# An antibody Fv against an archaeal copper-binding protein

Target, a copper-binding protein from Archaea, possibly a single domain (residues unprefixed): MKKAAILLALLFLASCAEELPPSPPAPGETTPVQTGQLTEVTIEGFAFNPPVVTIRAGESVRFKNLDRVTHTATGDSFDTGPLASGESKEITFDTPGTYDYICTPHPNMKGKIVVQ

Starting Fv (heavy chain H: and light chain L:, each numbered sequentially): VH: QVQLVQSGAEVKKPGSSVKVSCKASGGFSRFDSISWVRQAPGQGLEWMGWINPHNGWTNYAQKFQGRVIITADESSNTAYMELNSLKSEDTAVYYCAKVSVSISFDSDDDPDDALNIWGQGTMVTVSS VL: DIVLTQTPLSLPVSLGDQASISCRSSQSLVIDGYEPYFHWYLQKPGQSPKLLIYKASNRFSGVPDRFSGSGSGTDFTLKISRVEAEDLGVYFCSQSFDVMNLTFGAGTKLELK

Modelled complex:
């Protein structure tokens, strides 16, 4: 959609809070890797917070366990593995789709990642 | 109906190791876990650890960390518990027990995580 | 570790009696919006333990309705409205709140007077 593309371009141009160089790199091999938005899902109170997130393909979700007990975020195609208290793991989603997941030790804890 | 069938009784000397097997007749589903629980004669139940046979991840009770190794072979539907450096206080019946959940990611159900299927137990006797 | 304290440790009964077994947890086993991470098992003489009640109050498949579980937070109770001979054995409470250290109560032996 043209308005969404224009907004994204304006955000690039108006990003003065980031330590990005004001001049673009010269054409060549050293294009700075643009970091996609990192969405954080916290695990607290035996719940994923927020339980549903929407990201774009190529972006990542960081799962951070704030509970005292070990949790996982485990889906059909991804798995953080065990996250002890205070641990985190980033998972990158390259393919558009819906990614449901649970904590395998506590399977009533449910979440969803929507990748556009 | 899934059944868990364990290997036979063993008599071991102190300092040796034991490896008990646990075969699931109906196989493992994606979110199954196998726990190992022991019971010394006349005593209560003591959880040792669990494994998810699909992905091989384990959790061990602190008391057994460094002495217990829990493994699984998904192709043979068998989990194993190996206990090293045996002592007389390791004399016990060793059970495998399964958590099986049937869940949908979108379901409102509150699935249980109880040990709903138990093996018949394997007596391990450690004596000089 | 989450400590589960069962009382009594021995419960002598006559057939037809009501029976009540308590289990107290050192920590809450309840998260808001979920059933308790607490279960009851029965081990009959010479047998493996079997699941009796899951999530504090839900009877497992095939468990007669004379068994009922209740409780929340730290205090849980198992009741048998009319004890039958097949109910004799050892009852264990268990918590699954901390999967890195699942624990059991010491057991309550239900036995004839």
């Amino acid at each position: 959609m043209k308005k969404a593309a224009i907004l994204l371009a304006l955000l690039f141009l108006a990003s003065c809070a980031e330590e990005l160089p004001p001049s673009p790199p010269a054409p060549g091999e050293t294009t700075p890797v643009q970091t996609g938005q990192l969405t954080e899902v916290t695990i607290e109170g035996f719940a994923f917070n927020p339980p549903v997130v929407t990201i774009r393909a190529g972006e990542s979700v960081r799962f951070k366990n704030l509970d005292r007990v070990t949790h996982t975020a485990t889906g059909d195609s991804f798995d953080t593995g065990p996250l002890a208290s205070g641990e985190s793991k980033e998972i990158t989603f390259d393919t558009p789709g819906t990614y449901d997941y649970i904590c395998t030790p506590h399977p009533n804890m449910k979440g969803k990642i929507v990748v556009q | 109906q899934v059944q868990l069938v364990q290997s036979g009784a063993e008599v071991k000397k102190p300092g040796s190791s034991v490896k008990v097997s646990c075969k699931a007749s109906g196989g493992f589903s994606r979110f199954d876990s196998i726990s190992w629980v022991r019971q010394a004669p006349g005593q209560g139940l003591e959880w040792m650890g669990w494994i998810n046979p699909h992905n091989g991840w384990t959790n061990y009770a602190q008391k057994f960390q460094g002495r217990v190794i829990i493994t699984a072979d998904e192709s043979s539907n068998t989990a194993y518990m190996e206990l090293n450096s045996l002592k007389s206080e390791d004399t016990a019946v060793y059970y495998c027990a399964k958590v099986s959940v049937s869940i949908s990611f979108d379901s409102d159900d509150d699935p249980d995580d109880a040990l709903n299927i138990w093996g018949q137990g394997t007596m391990v006797t450690v004596s000089s | 570790d989450i400590v589960l304290t069962q009382t009594p440790l021995s419960l002598p009964v006559s057939l037809g009696d009501q029976a009540s077994i308590s289990c107290r947890s050192s920590q809450s086993l309840v998260i808001d919006g979920y059933e308790p991470y607490f279960h009851w098992y029965l081990q009959k003489p010479g047998q493996s333990p079997k699941l009796l009640i899951y999530k504090a109050s839900n009877r497992f498949s095939g468990v007669p309705d004379r068994f009922s579980g209740s409780g929340s937070g730290t205090d849980f109770t198992l009741k048998i409205s009319r004890v039958e001979a097949e109910d004799l054995g050892v009852y264990f409470c268990s918590q699954s709140f901390d999967v890195m250290n699942l624990t059991f109560g010491a057991g309550t032996k239900l036995e004839l007077k």

All structures and outcomes here are model predictions rather than experimental results.

## Step 1: H:S107P and H:D109N

When H:S107P and H:D109N are introduced into CDR-H3 of the starting design, our first reference, predicted binding declines. H:S107 makes a backbone hydrogen bond to K110, which H:D109 only grazes. Proline stiffens the loop and lacks an amide hydrogen, so it may disturb that pairing, but the variant cannot be placed reliably. The reference stays.

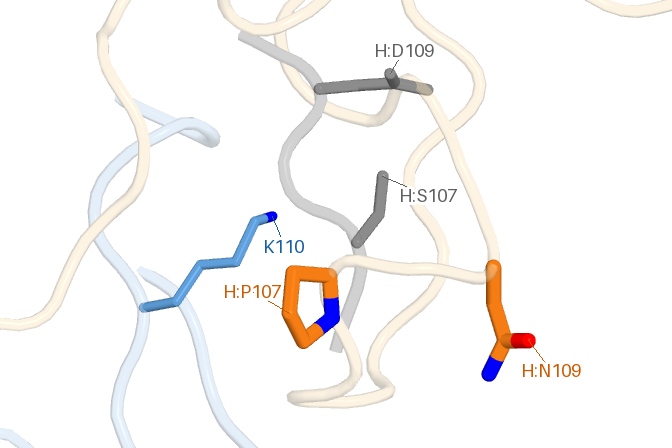
H:S107P and H:D109N near K110, with old side chains gray, new ones orange and target residues blue. Throughout, dashed lines are the polar contacts of just the one model drawn; only those that persist from model to model count as bonds in the text.

## Step 2: L:I31V and L:Y37L

After L:I31V and L:Y37L, computed binding is about unchanged. In CDR-L1, valine gives up isoleucine's packing on G45 and F46. Leucine only brushes N108, where tyrosine hydrogen-bonds to it and also rests on F46 and H106. The pose shifts and H:S102 gains a backbone hydrogen bond to K110, which may compensate. Neither mutation is kept.

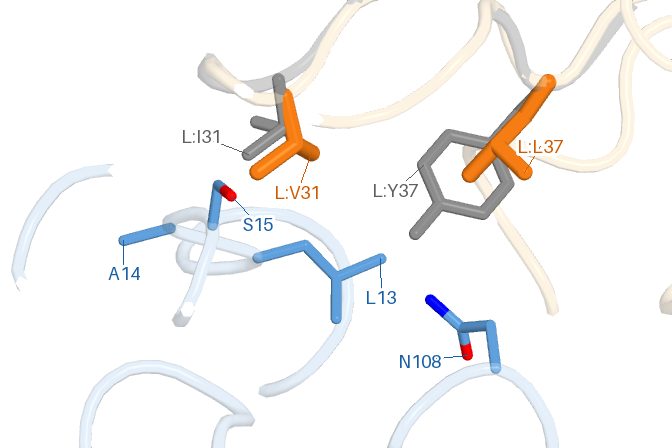
L:I31V and L:Y37L with target residues L13, A14, S15 and N108, the old binder overlaid on the new pose.

## Step 3: H:D112G and L:F97L

H:D112G and L:F97L leave the binder neither more nor less potent in the prediction. Position H:112 is marginal before and after. In CDR-L3, leucine retains the contact with F46 but loses V69 and the backbone hydrogen bond to H106. In the shifted pose, K110 gains a backbone hydrogen bond from H:S102 and a salt bridge with H:D110, perhaps offsetting this. The reference stands.

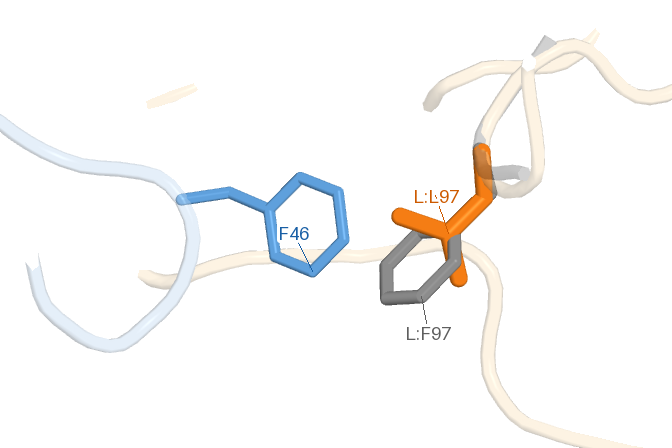
L:F97L beside F46, with the old binder overlaid on the new pose.

## Step 4: H:F31L, H:D106W and L:D98S

If H:F31L, H:D106W and L:D98S go ahead, the reference is expected to remain the better binder, so they are dropped. H:F31 lies against T74, I102 and T104, H:D106 forms a salt bridge with K112, and L:D98 touches V69. Tryptophan cannot supply that charge pair, but with three mutations and no dependable pose, the cause is unresolved.

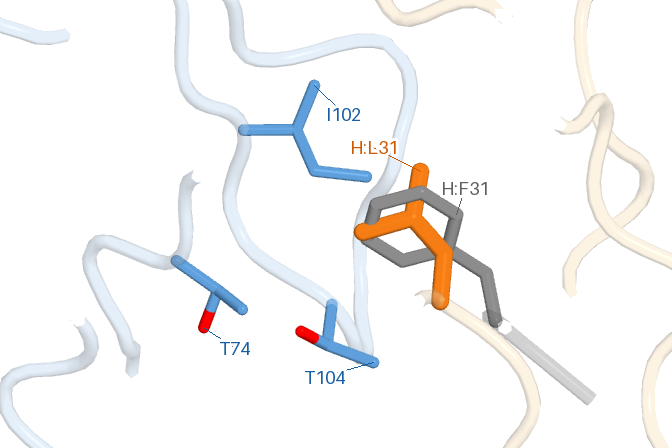
H:F31L beside T74, I102 and T104.

## Step 5: H:I103L, L:I31E and L:D98E

In the variant with H:I103L, L:I31E and L:D98E, the modelled hold on the target is weaker. The original residues contact I102, the G45–F46 loop and V69, respectively. A carboxylate at L:31 could be a poor partner for nonpolar F46, though the variant's placement is too uncertain to tell. All three are discarded.

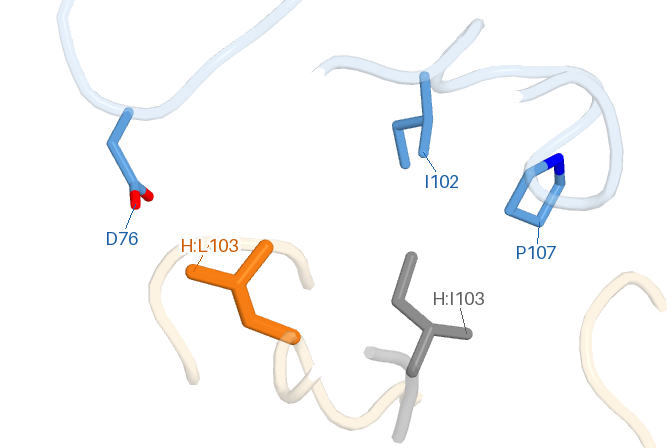
H:I103L near D76, I102 and P107, with the variant overlaid on the earlier pose.

## Step 6: H:R30H and L:Y34S

For H:R30H with L:Y34S, predicted binding is lower. H:R30 in CDR-H1 hydrogen-bonds to the backbone of G75 and D76. L:Y34 in CDR-L1 bonds to the F46 backbone and leans on F46 and N108. Both replacements are shorter and may fall short of those partners, but no trustworthy pose emerges. The reference is retained.

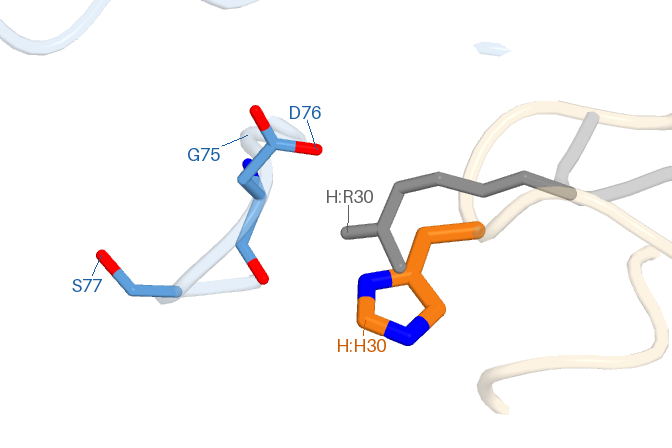
H:R30H beside G75, D76 and S77.

## Step 7: H:R30Y, H:I103L and L:Y37S

When H:R30Y, H:I103L and L:Y37S enter the reference, computed binding declines, and they are rejected. Tyrosine removes the positive charge beside D76, leucine reshapes the side chain facing I102, and serine removes the ring against F46 and H106. The pose is again uncertain. H:I103L and replacement of H:R30 each appear in two setbacks, though never alone.

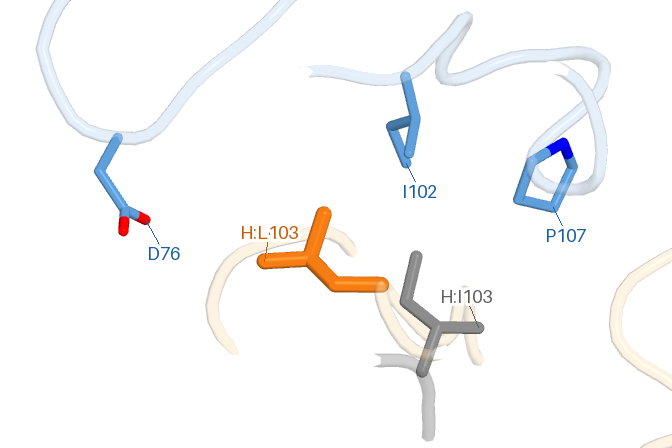
H:I103L near D76, I102 and P107, with the variant superimposed on the earlier pose.

## Step 8: H:F31I, H:N52Q and L:Y34R

After H:F31I, H:N52Q and L:Y34R, predicted binding improves, and this variant becomes the reference. H:N52 in CDR-H2 has no steady partner, whereas the longer glutamine packs on T104 and hydrogen-bonds to it. H:I31 keeps I102 and T104 but loses T74. L:R34 preserves the bond to the F46 backbone without tyrosine's packing.

The pose shifts too. H:W57 trades G81 for T70, H:I103 trades I102 for Y101, H:S102 gains a backbone bond to K110, and the H:D106–K112 salt bridge disappears. Glutamine's reach is a plausible contributor, but no mutation is isolated.

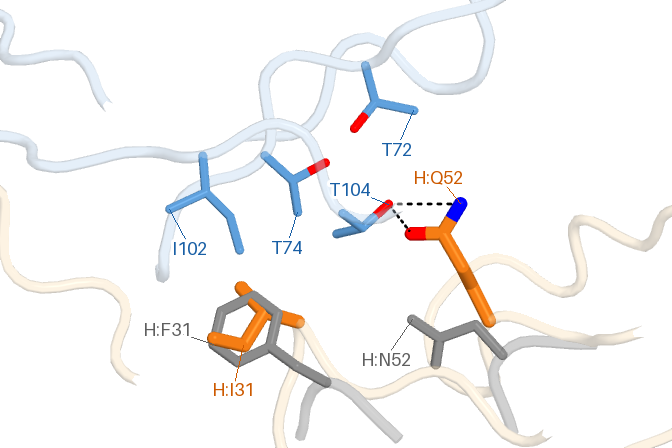
H:F31I and H:N52Q among T72, T74, I102 and T104.

## Step 9: H:F105Y and L:Y37Q

H:F105Y and L:Y37Q render the binder less potent in the model. Like phenylalanine, H:Y105 lies against P51, V52, D100 and the K110–K112 strand, with a backbone hydrogen bond to D100. L:Q37 keeps the hydrogen bond to N108 but leaves F46. CDR-H3 even gains contacts with P107, K110 and K112, so the contacts explain the decline poorly. The pair is set aside.

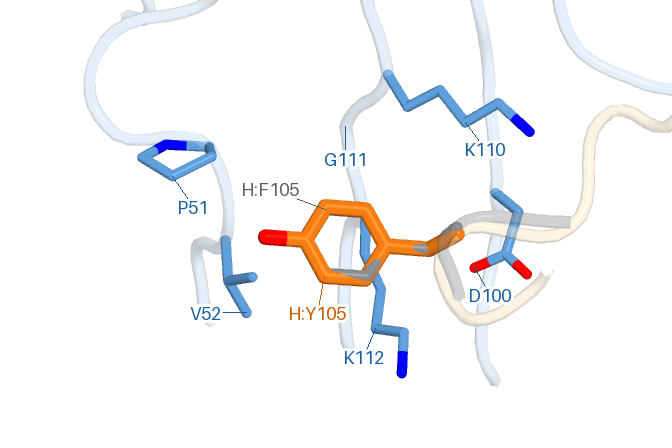
H:F105Y among P51, V52, D100, K110, G111 and K112.

## Step 10: L:Y37Q and L:S96A

If L:Y37Q and L:S96A go ahead, the variant is expected to roughly match the reference. Glutamine now only skims N108, and alanine loses serine's faint contact with H106. Tyrosine's packing on F46 and its bond to N108 therefore seem dispensable here. The reference is unchanged.

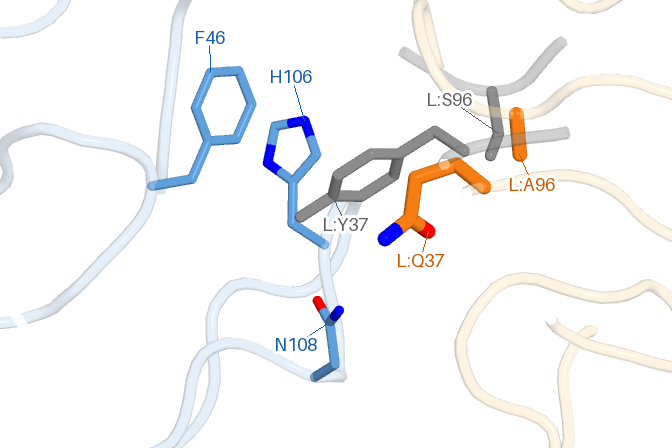
L:Y37Q and L:S96A near F46, H106 and N108.

## Step 11: H:F105Y, H:S107D and H:N116D

In the variant with H:F105Y, H:S107D and H:N116D, the predicted hold is far weaker, and none is kept. H:F105 is extensively packed, while H:S107 hardly reaches K110 and H:N116 has no steady target contact. Two extra carboxylates might distort an already acidic CDR-H3, but without a credible pose this is conjecture.

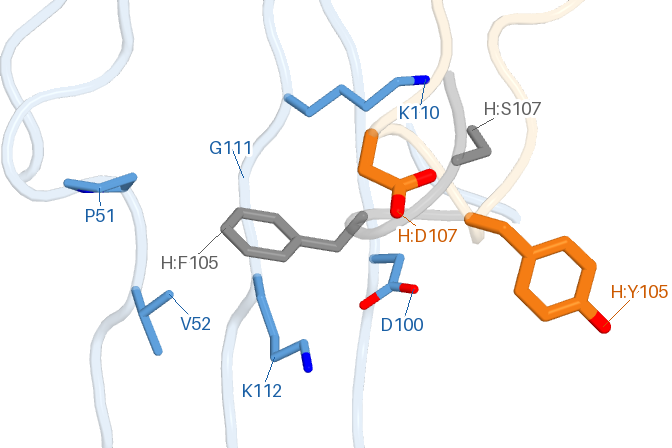
H:F105Y and H:S107D near P51, V52, D100 and K110–K112, with the variant overlaid on the earlier pose.

## Step 12: H:D113S and L:Y37Q

For H:D113S with L:Y37Q, computed binding is higher, giving a new reference. H:D113 presses on P107, whereas serine lightly touches P105 and P107. L:Q37 has no steady contact, and H:W50 leaves P105. Lost contacts do not explain a gain, but removing a charge from a nonpolar proline surface might. L:Y37Q brings no improvement in steps 9 and 10, which points tentatively to the serine.

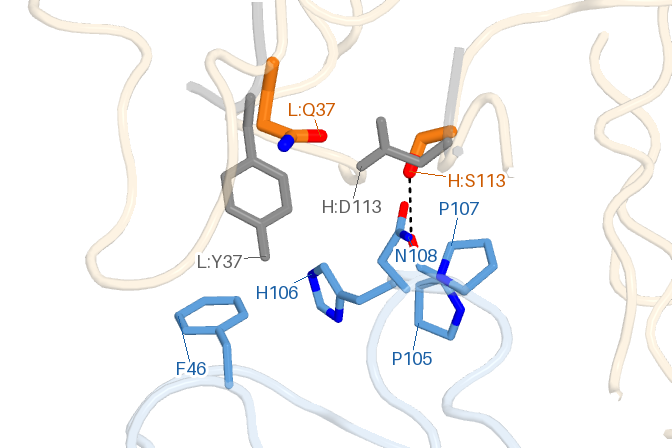
H:D113S and L:Y37Q near F46 and the P105–N108 loop.

## Step 13: H:D110K and H:D112W

When H:D110K and H:D112W are introduced, predicted binding declines sharply. In this reference, H:D110 forms a salt bridge with K110, while H:D112 packs on N108 and hydrogen-bonds to its backbone. Lysine finds no partner and tryptophan merely grazes P107. H:S102 also loses its bond to K110, although other CDR-H3 contacts form with I102, K110 and K112. Removing both acids and adding a positive charge near K110 probably hurts. The reference stays.

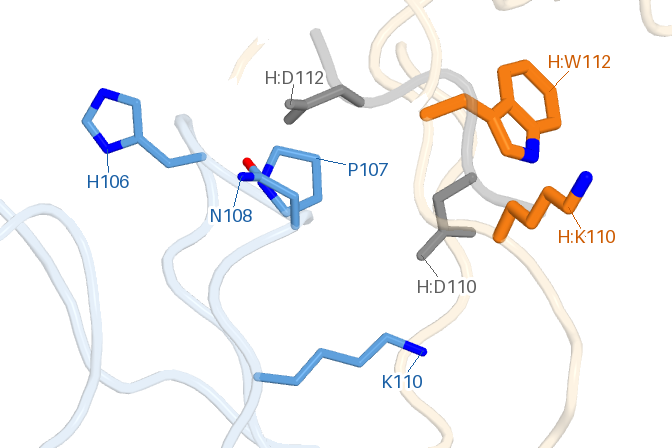
H:D112W and H:D110K near H106, P107, N108 and K110.

## Step 14: H:W57L and L:R34L

After H:W57L and L:R34L, modelled binding is greatly reduced. In CDR-H2, tryptophan spans T70, T72, P82 and P105, while leucine covers only P82. L:34 exchanges a slight contact with F46 for packing on N108. L:Q37 gains a hydrogen bond to N108, but the H:N55–D79, H:D110–K110 and H:D112–N108 links all break. Losing the broad indole is the likelier cause, though it is not isolated. Both mutations are dropped.

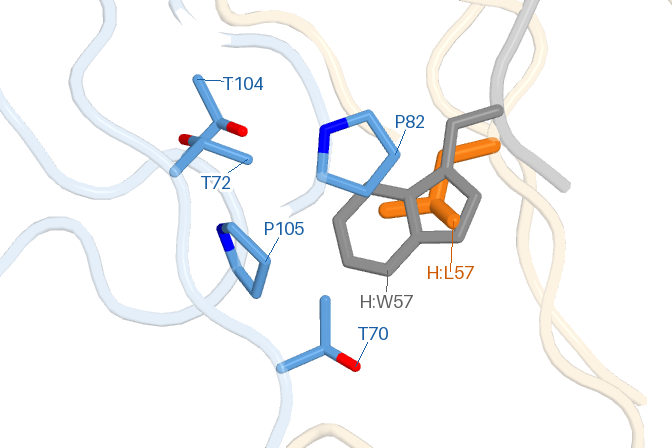
H:W57L among T70, T72, P82, T104 and P105.

## Step 15: H:I31K and H:D112E

H:I31K and H:D112E render the binder more potent in the prediction, and both enter the reference. Lysine trades packing on I102 and T104 for a salt bridge with D76. Glutamate gives up the bond to the N108 backbone, but packs on P107 and N108 and pairs with K110.

Nearby, H:V101 takes up I102, H:Q52 bonds to D79, H:R30 shifts its packing from D76 to F78, and H:I103 leaves G75 and Y101. Better charge matching is a reasonable explanation.

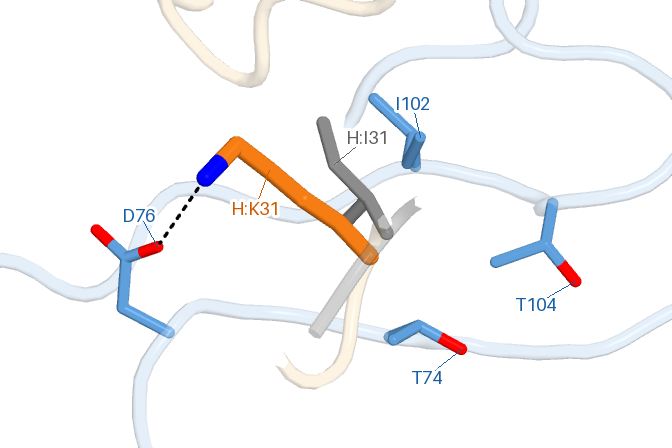
H:I31K near T74, D76, I102 and T104.

## Step 16: H:F105Y and H:E112D

If H:F105Y and H:E112D go ahead, the reference is predicted to be about matched, and it stays. Tyrosine preserves phenylalanine's contacts and adds packing on D100. Aspartate keeps P107 and the K110 salt bridge but loses N108, as does L:Q37, while H:I103 regains G75 and Y101. Either ring and either acid appear acceptable here, hinting that lysine matters more than glutamate in step 15.

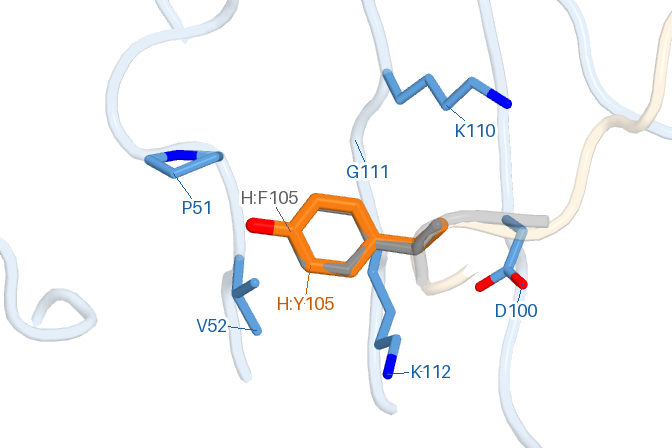
H:F105Y beside P51, V52, D100 and K110–K112.

## The resulting design and what the target favors

The best design overall comes from step 15. Relative to the start, it carries H:F31K, H:N52Q, H:D112E, H:D113S, L:Y34R and L:Y37Q. It is predicted to bind far better, with moderate confidence in its interface.

Final sequence: VH: QVQLVQSGAEVKKPGSSVKVSCKASGGFSRKDSISWVRQAPGQGLEWMGWIQPHNGWTNYAQKFQGRVIITADESSNTAYMELNSLKSEDTAVYYCAKVSVSISFDSDDDPESALNIWGQGTMVTVSS VL: DIVLTQTPLSLPVSLGDQASISCRSSQSLVIDGREPQFHWYLQKPGQSPKLLIYKASNRFSGVPDRFSGSGSGTDFTLKISRVEAEDLGVYFCSQSFDVMNLTFGAGTKLELK

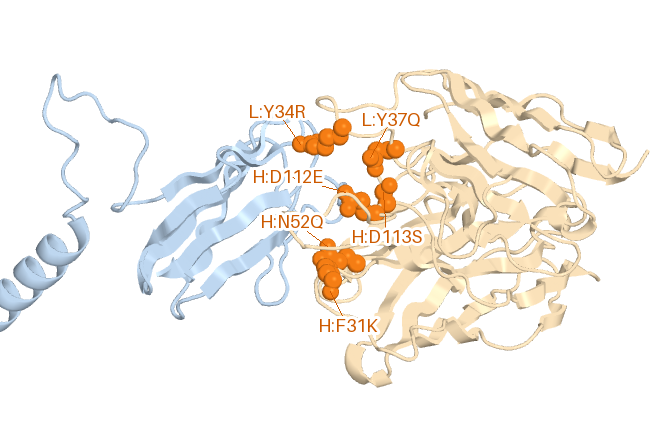
The final complex, with the target pale blue, the binder pale orange and side chains that differ from the start as orange spheres.

The predictions favor matching charges on two parts of the target. The D76 loop suits basic residues at H:30 and H:31, while K110 suits an acid at H:112 and backbone hydrogen bonds from H:102 and H:104. Glutamine at H:52 and asparagine at H:55 provide polar partners for D79, with the glutamine also reaching T104.

They also favor broad rings: tryptophan at H:57 over T70, T72, P82 and P105, and phenylalanine at H:105, or tyrosine in the last background, against P51, V52 and the K110–K112 strand. H:V101 and H:I103 cover I102, and a small neutral residue at H:113 suits P107. In the light chain, L:I31 and L:F97 pack on F46, L:R34 bonds to its backbone, and L:V99 lies along P105 and P107. L:37 needs no aromatic ring.

The predictions argue against shrinking H:W57, replacing H:R30, stripping the acids near K110, or placing proline or aspartate at H:107. Each warning rests on combined mutations, so it marks a risk rather than an isolated effect.